# A nanobody interface on an Ig-like protein from Oryzias

The binder covers a surface of β-strands and neighbouring loops on an Ig-like domain-containing protein from Oryzias, where hydrophobic side chains lie among acidic and polar ones. All structures and binding effects described here are computed, and none has been measured.

Target sequence: NPFLLIVAHVGQEITLPCRYDSSTNGEIPVCWGRGEIPLFGCRDELLATDGTSVKEESRASSRYQLLGRLDKGDVSLTIRDVREEDAGMYGCRVKIPGMFNDEKYYVDLSVVKAEEEPSTSENNKAAVYRQNQESSSMYGII

Starting nanobody: DVQLVESGGGLVQPGGSLRLSCAASESIVSKNAMAWYRQGPGEQRELVAVITSSGFTNYADSVKGRFTISRDNAKNMVYLLMSNLRPEDTAVYYCNRVEGGPWGQGTQVTVSS

A model of the two together, with the target as the first chain:
């Protein structure tokens, strides 16, 4: 099971990646939620798209934004003014037409306070850690 | 503000086993990726194992197949089960959030015949 771990600092703006291939099925509705993606929809939905634009009634907070090219399949979630309670698992569901076709992507977000020693460079950067398809090595951590 | 207390270290013979525990003072740690690190004499602290809030794990090559990291989010605990221990595993072991700090006191593991 591949995973993606992002480590951010309180107050940062952070982007949780989610991209799909729009050339095959065109612009596809997606949703973002907290926790494991359920059988249908998203758990604790943060926002959703109809494929071409964000459904404003679905936006749980102004802190959640989609700033990528939706028409190119970039539905990455930007979280502004990150807080400690934002830590946890996020799920991105790409609602591929048909039965049981949906693509599901998970990102784990860890949040630490800015005064801790995470890096020698700017506070604006978040650490990104990726593991390959199997849990045989640490990518970006070692 | 978060305090992490490591325990479970000790003296063990090669081939033996130990289970390390890490108690966190606050429940927000349960939403974060956690890691075990170790530091041998005169060495830099090195990452040993990582577990995400969702439960995915990864390990340094030197410990794969011998160490198992786990967590109990309801109890704010992180564990490291160490098996088939070798003298090279002798170190002070620390837990922390990935890229977090400050560090606790750690727990000494000594593997010696």
């Amino acid at each position: 099971n591949p995973f993606l771990l992002i480590v951010a600092h309180v107050g940062q703006e952070i982007t949780l990646p989610c991209r799909y291939d729009s050339s095959t099925n065109g612009e596809i509705p997606v949703c973002w939620g907290r926790g494991e993606i359920p059988l249908f929809g998203c758990r604790d939905e943060l926002l959703a798209t109809d494929g071409t634009s964000v459904k404003e009634e679905s936006r749980a907070s102004s802190r959640y934004q989609l700033l990528g090219r939706l028409d190119k399949g970039d539905v990455s979630l930007t979280i502004r003014d990150v807080r400690e309670e934002d830590a946890g698992m996020y799920g991105c569901r790409v609602k591929i037409p048909g039965m049981f076709n949906d693509e599901k992507y998970y990102v784990d977000l860890s949040v630490v306070k800015a005064e801790e020693e995470p890096s020698t460079s700017e506070n604006n950067k978040a650490a990104v850690y990726r593991q390959n398809q199997e849990s045989s090595s640490m990518y970006g951590i070692i | 503000d978060v305090q992490l207390v490591e325990s479970g270290g000790g003296l063990v013979q090669p081939g033996g086993s130990l289970r390390l525990s890490c108690a966190a003072s606050e429940s927000i740690v349960s939403k974060n990726a956690m890691a075990w690190y170790r530091q041998g004499p005169g060495e830099q602290r090195e990452l040993v194992a990582v577990i995400t809030s969702s439960g995915f794990t990864n390990y340094a090559d030197s410990v794969k197949g011998r160490f198992t990291i786990s967590r109990d989010n309801a109890k704010n605990m992180v564990y490291l089960l160490m098996s088939n221990l070798r003298p090279e595993d002798t170190a002070v072991y620390y837990c922390n959030r990935v890229e977090g700090g400050p560090w606790g006191q750690g727990t000494q593991v000594t593997v010696s015949s």

Residues are numbered sequentially along each chain, not by an antibody scheme. Every edit is made in the binder, and each mutant is built on and compared with the working design, the best so far.

## CDR2 and the target's N-terminal face

The phenylalanine 56 to arginine mutant has lower predicted affinity than the starting design. The binder's Phe56 rests against target Asn1 and Phe3, whereas the mutant cannot be placed reliably. A flexible, charged side chain is probably a poorer partner for the target's ring.

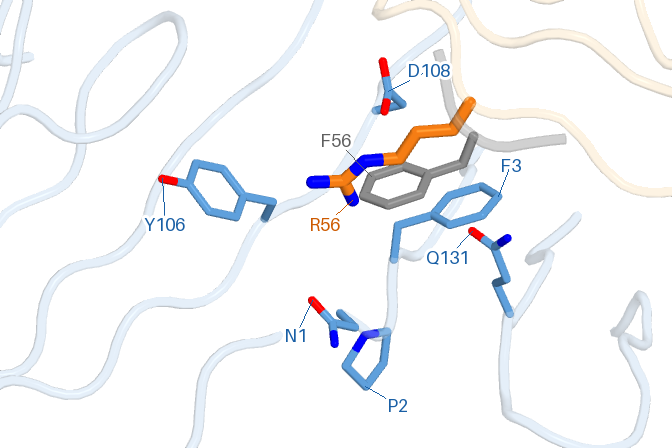
Phenylalanine 56 to arginine near target Asn1 and Phe3, with the old side chain gray, the new one orange and target residues blue. The close-ups each come from a single predicted structure, whose polar contacts are dashed; some don't hold up in repeat predictions, and the text doesn't count them.

With valine 50 to proline, serine 53 to tryptophan and phenylalanine 56 to tyrosine, the binder is expected to bind far less tightly. No dependable pose emerges. Proline may distort the binder's strand, and tryptophan cannot reproduce the hydroxyl bond from Ser53 to target Asp108, but the effects are inseparable.

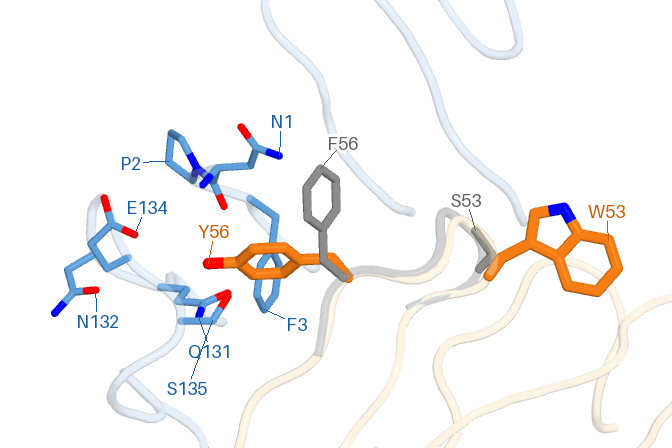
Phenylalanine 56 to tyrosine and serine 53 to tryptophan, overlaid on the earlier pose, with target Asn1, Phe3 and Gln131.

In the mutant combining threonine 52 to lysine, asparagine 58 to glutamine and glycine 100 to tyrosine, predicted binding is much weaker. The binder's Thr52 lies against target Phe3 and Asp108, and its Asn58 hydrogen-bonds to the backbone of target Ser137. Longer side chains may not fit, although the mutant's position is too uncertain to tell.

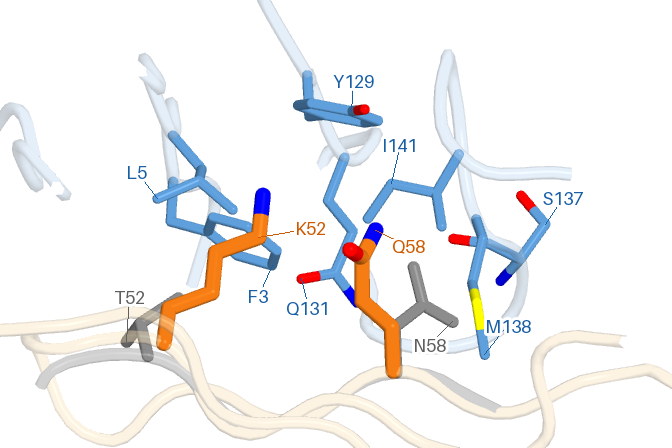
Asparagine 58 to glutamine and threonine 52 to lysine, overlaid on the earlier pose, with target Phe3, Ser137 and Met138.

## CDR3 and CDR2 beside the acidic residues

Judged against the working design, arginine 97 to lysine greatly diminishes predicted binding. The binder's Arg97 forms a salt bridge with target Glu84 and leans on target Val112. Lysine keeps the charge yet yields no settled pose, suggesting that arginine's reach and broad guanidinium group matter.

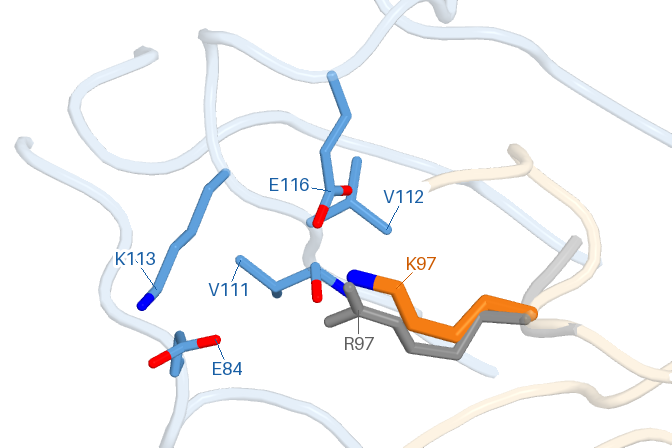
Arginine 97 to lysine, overlaid on the earlier pose, near target Glu84 and Val112.

If serine 53 to alanine and glycine 101 to tyrosine are made, binding is predicted to be much better. At binder position 53, a hydrogen bond to target Asp108 gives way to packing against target Gly88, while the binder's Thr52 gains a bond to that aspartate. In CDR3, Tyr101 touches and hydrogen-bonds to target Glu115, where glycine made no lasting contact. Either edit could account for the gain, and both enter the working design.

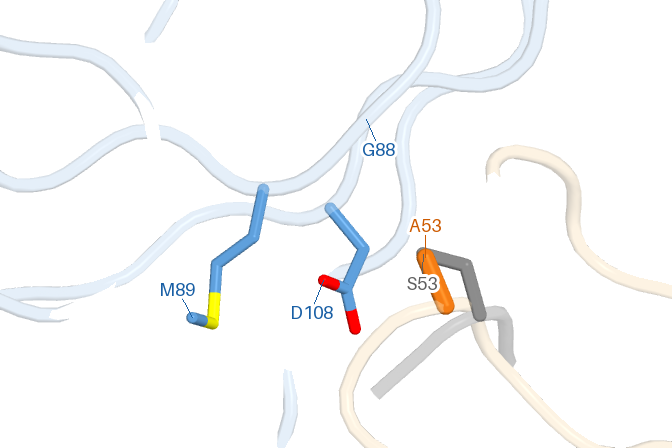
Serine 53 to alanine beside target Gly88, Met89 and Asp108.

If the binder is edited by threonine 52 to valine, it is expected to bind more strongly. Exchanging a hydroxyl for a methyl group gives up the hydrogen bond to target Asp108, but adds target Leu5 to the packing against Phe3 and Asp108. This spot appears to reward hydrophobic contact over polar bonding. Valine is carried forward.

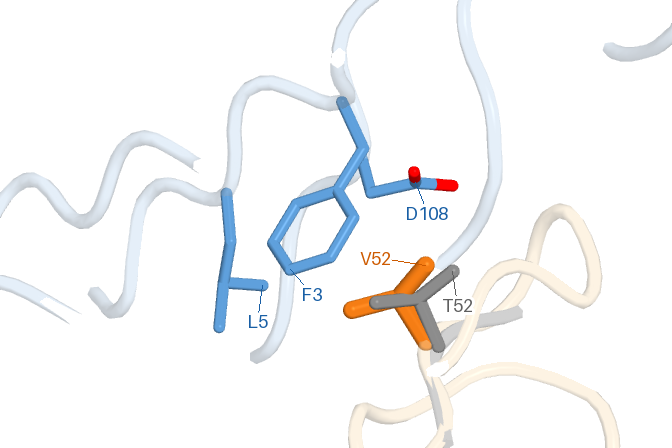
Threonine 52 to valine among target Phe3, Leu5 and Asp108.

Arginine 97 to lysine, made on this new background, sharply decreases predicted affinity. The arginine here also hydrogen-bonds to the backbone of target Val111, whereas lysine holds no persistent contact. The binder shifts, and its Glu99 leaves target Val7. Charge alone again seems insufficient.

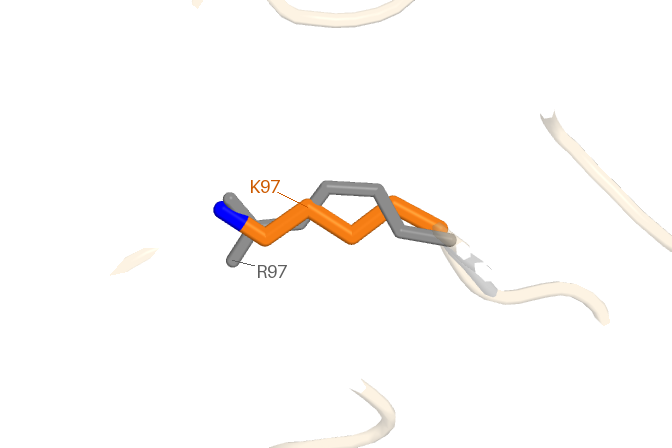
Arginine 97 to lysine, with the old binder overlaid on the new pose and no target residue near enough to draw.

With threonine 57 to isoleucine, tyrosine 59 to lysine and tyrosine 101 to tryptophan, the binder is expected to bind much less tightly. Of these binder positions, only 101 has substantial contact, with target Glu115. The mutant has no trustworthy pose, and the contacts leave the cause open.

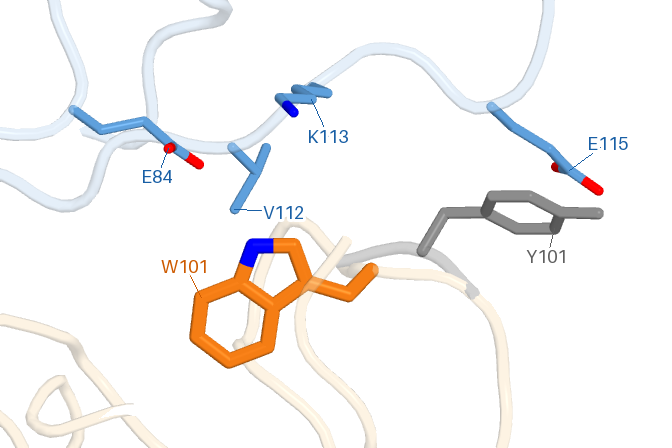
Tyrosine 101 to tryptophan, overlaid on the earlier pose, near target Val112 and Glu115.

In the glutamate 99 to serine mutant, the modelled association is far weaker. The binder's Glu99 lies along target Val7 and Tyr129 and hydrogen-bonds to the tyrosine. Serine only grazes them, and is probably too short for either role.

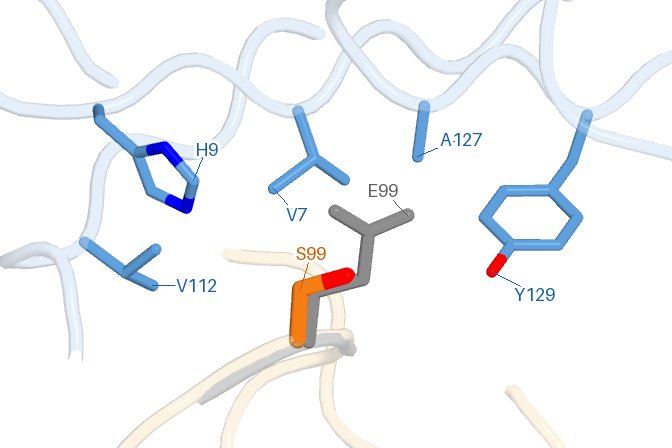
Glutamate 99 to serine near target Val7 and Tyr129.

## CDR1 and CDR2 along the target's strands

Taken together, lysine 31 to threonine, asparagine 58 to tryptophan and arginine 97 to lysine greatly diminish predicted binding, leaving the pose unresolved. The edit at 97 is damaging by itself, so this mutant says little about the other two.

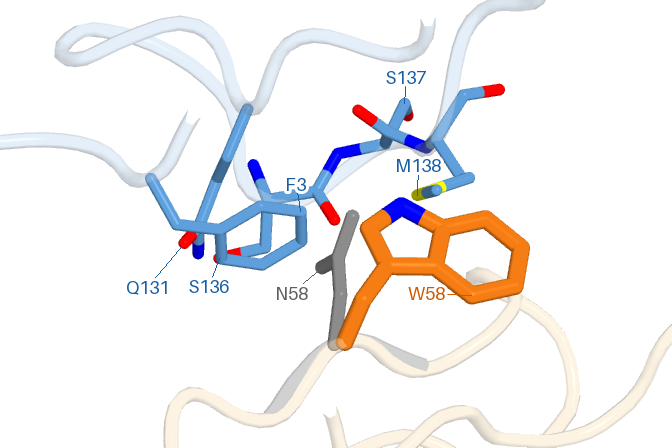
Asparagine 58 to tryptophan, overlaid on the earlier pose, near target Phe3, Gln131 and Met138.

If lysine 31 to alanine, valine 52 to tyrosine and alanine 53 to proline are made, binding is likely to be far poorer. No reliable placement is found. Tyrosine could crowd target Phe3 and Leu5, and proline could bend CDR2 beside target Gly88, but neither is tested alone.

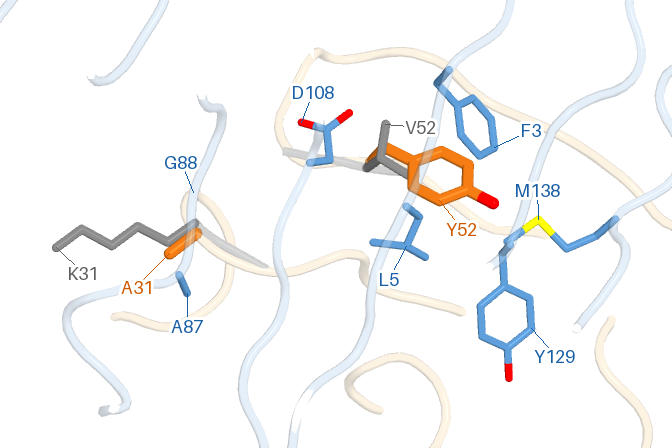
Valine 52 to tyrosine and lysine 31 to alanine, overlaid on the earlier pose, with target Phe3, Leu5 and Ala87.

Edited by asparagine 32 to lysine and tyrosine 101 to isoleucine, the binder is predicted to bind much less strongly. Its Asn32 sits against target Ser110 and hydrogen-bonds to the backbone of target Val111, while its Tyr101 meets target Glu115. Either replacement might explain why the mutant lacks a clear pose.

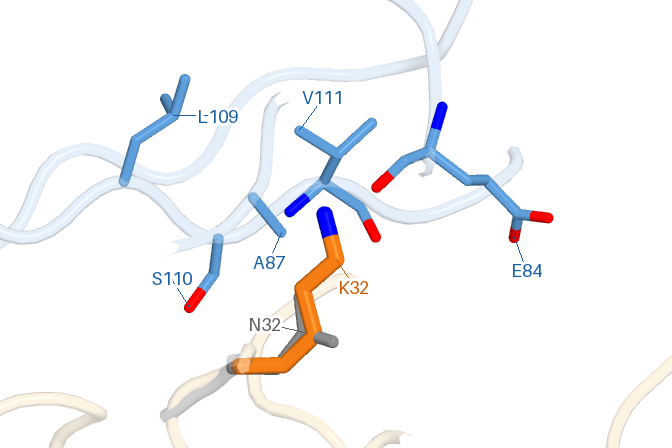
Asparagine 32 to lysine, overlaid on the earlier pose, near target Ser110 and Val111.

The mutant with serine 54 to tyrosine, asparagine 58 to histidine and valine 98 to tyrosine has greatly decreased predicted affinity. The binder's Ser54 hydrogen-bonds to target Asp108, and its Val98 fits against target Val7 and Tyr129. Large rings may overfill these sites, though the uncertain pose cannot confirm this.

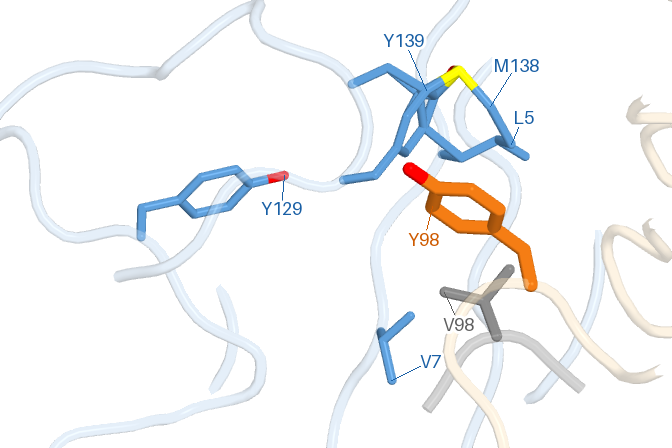
Valine 98 to tyrosine near target Leu5, Val7 and Tyr129.

With valine 52 to serine, the binder is expected to bind far less tightly. Serine restores a hydrogen bond to target Asp108 but loses target Phe3 and Leu5, and the binder's Ala53 and Asn58 lose packing too. The predicted order of valine, then threonine, then serine suggests that nonpolar packing is what counts here.

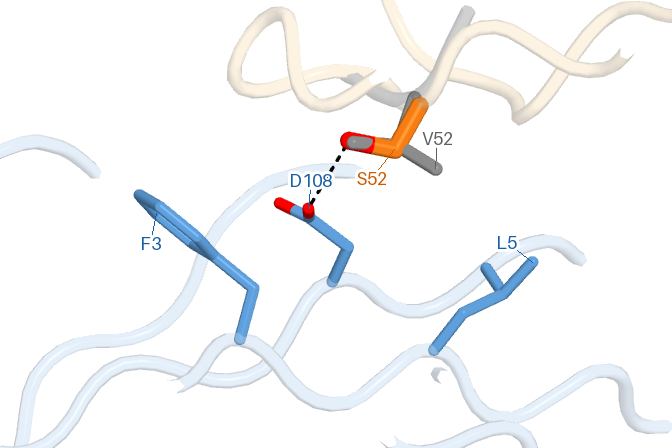
Valine 52 to serine beside target Phe3, Leu5 and Asp108.

In the asparagine 32 to glycine mutant, predicted binding is much weaker, with no well-defined pose. Glycine removes the side chain that meets target Ser110 and Val111, and may also loosen CDR1.

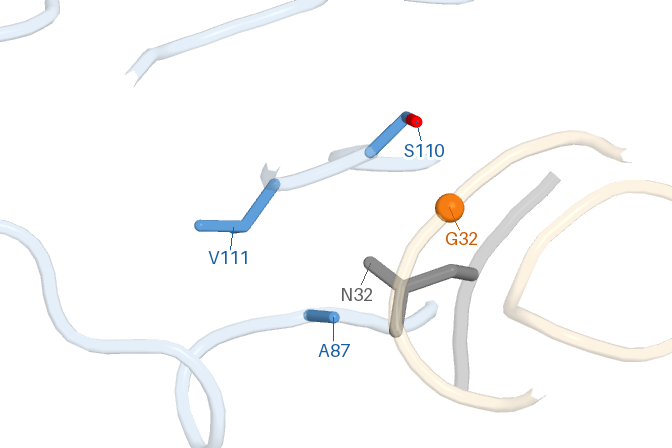
Asparagine 32 to glycine near target Ala87, Ser110 and Val111.

## The edges of the interface

Judged against the working design, glutamate 26 to lysine, lysine 31 to threonine and asparagine 58 to tryptophan improve predicted binding. The binder's Trp58 keeps asparagine's contacts with target Phe3 and Gln131, extends across target Ser136, Ser137 and Met138, and hydrogen-bonds to the Ser136 backbone. Nearby, binder Val50 gains contact with target Met138, and binder Thr57 a backbone hydrogen bond to target Gln131.

In CDR1, Thr31 preserves the packing against target Ala87 and the backbone bond to target Gly88. Binder position 26 trades a like charge near target Glu84 for one near target Lys113. Tryptophan's broad ring is a plausible source of the gain, but is not isolated. All three edits are retained, and the result supports attributing the earlier loss with Thr31 and Trp58 to the accompanying Lys97.

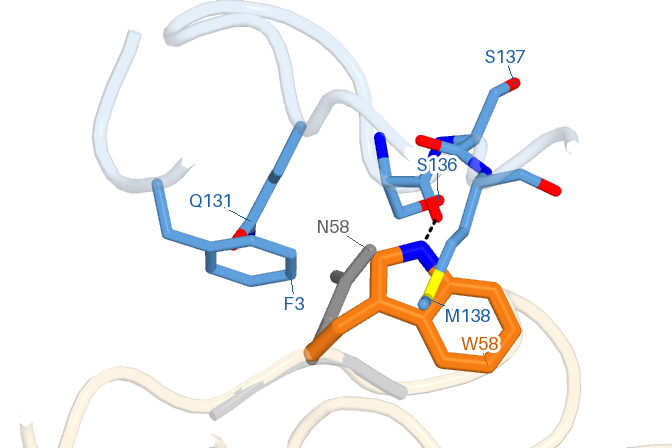
Asparagine 58 to tryptophan among target Phe3, Gln131, Ser136, Ser137 and Met138.

If alanine 53 to methionine and tyrosine 59 to phenylalanine are made, binding is likely to be far poorer. Methionine reaches target Asp108 as well as Gly88, while phenylalanine loses a faint contact with target Ser136. The binder also loses packing on target Met89 and hydrogen bonds to target Gln131 and Val111. Extra bulk at 53 may unseat it, though the edit at 59 could contribute.

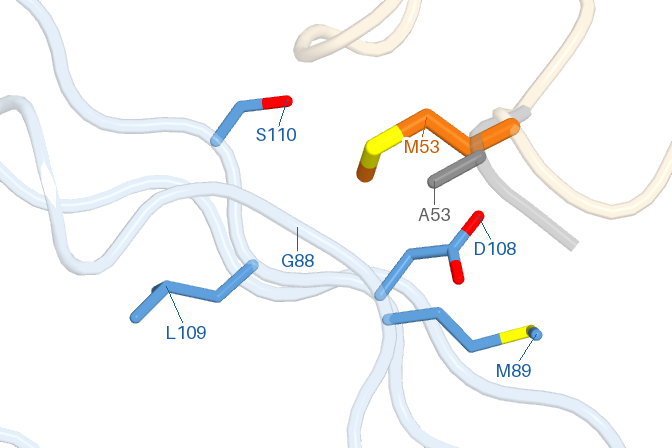
Alanine 53 to methionine near target Gly88, Met89 and Asp108.

## What the target asks of a binder

The best design carries Lys26, Thr31, Val52, Ala53, Trp58 and Tyr101. It has a confidently modelled interface and is predicted to bind far better than the starting nanobody.

Final nanobody: DVQLVESGGGLVQPGGSLRLSCAASKSIVSTNAMAWYRQGPGEQRELVAVIVASGFTWYADSVKGRFTISRDNAKNMVYLLMSNLRPEDTAVYYCNRVEGYPWGQGTQVTVSS

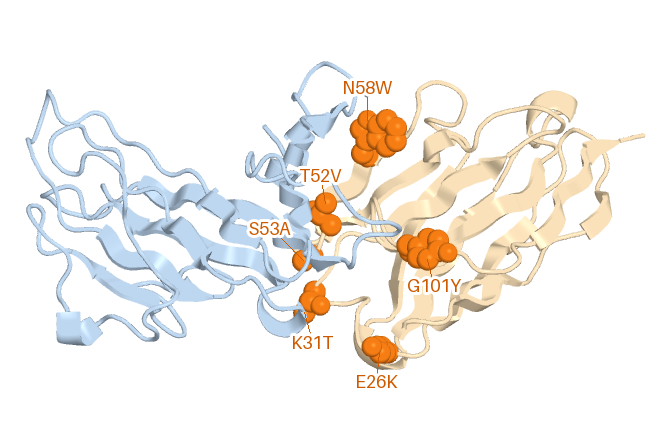
The whole final complex, with the target pale blue, the binder pale orange and side chains that differ from the start as orange spheres.

The predictions most clearly favor arginine at binder position 97 for target Glu84, glutamate at 99 for target Val7 and Tyr129, and asparagine at 32 for target Ser110 and Val111. The target's hydrophobic patch at Phe3 and Leu5 suits a compact nonpolar valine at 52, with phenylalanine at 56 alongside.

Support is less direct for a small alanine at binder position 53, a broad tryptophan at 58 and tyrosine at 101, since each arrives with other edits. The binder's Ser54 and Val98, which meet target Asp108 and Tyr129 respectively, also appear worth keeping.

The predictions disfavor lysine at 97, arginine at 56, serine at 52 or 99, and glycine at 32. More tentatively, they argue against prolines in CDR2 and bulky side chains at binder positions 52 to 54.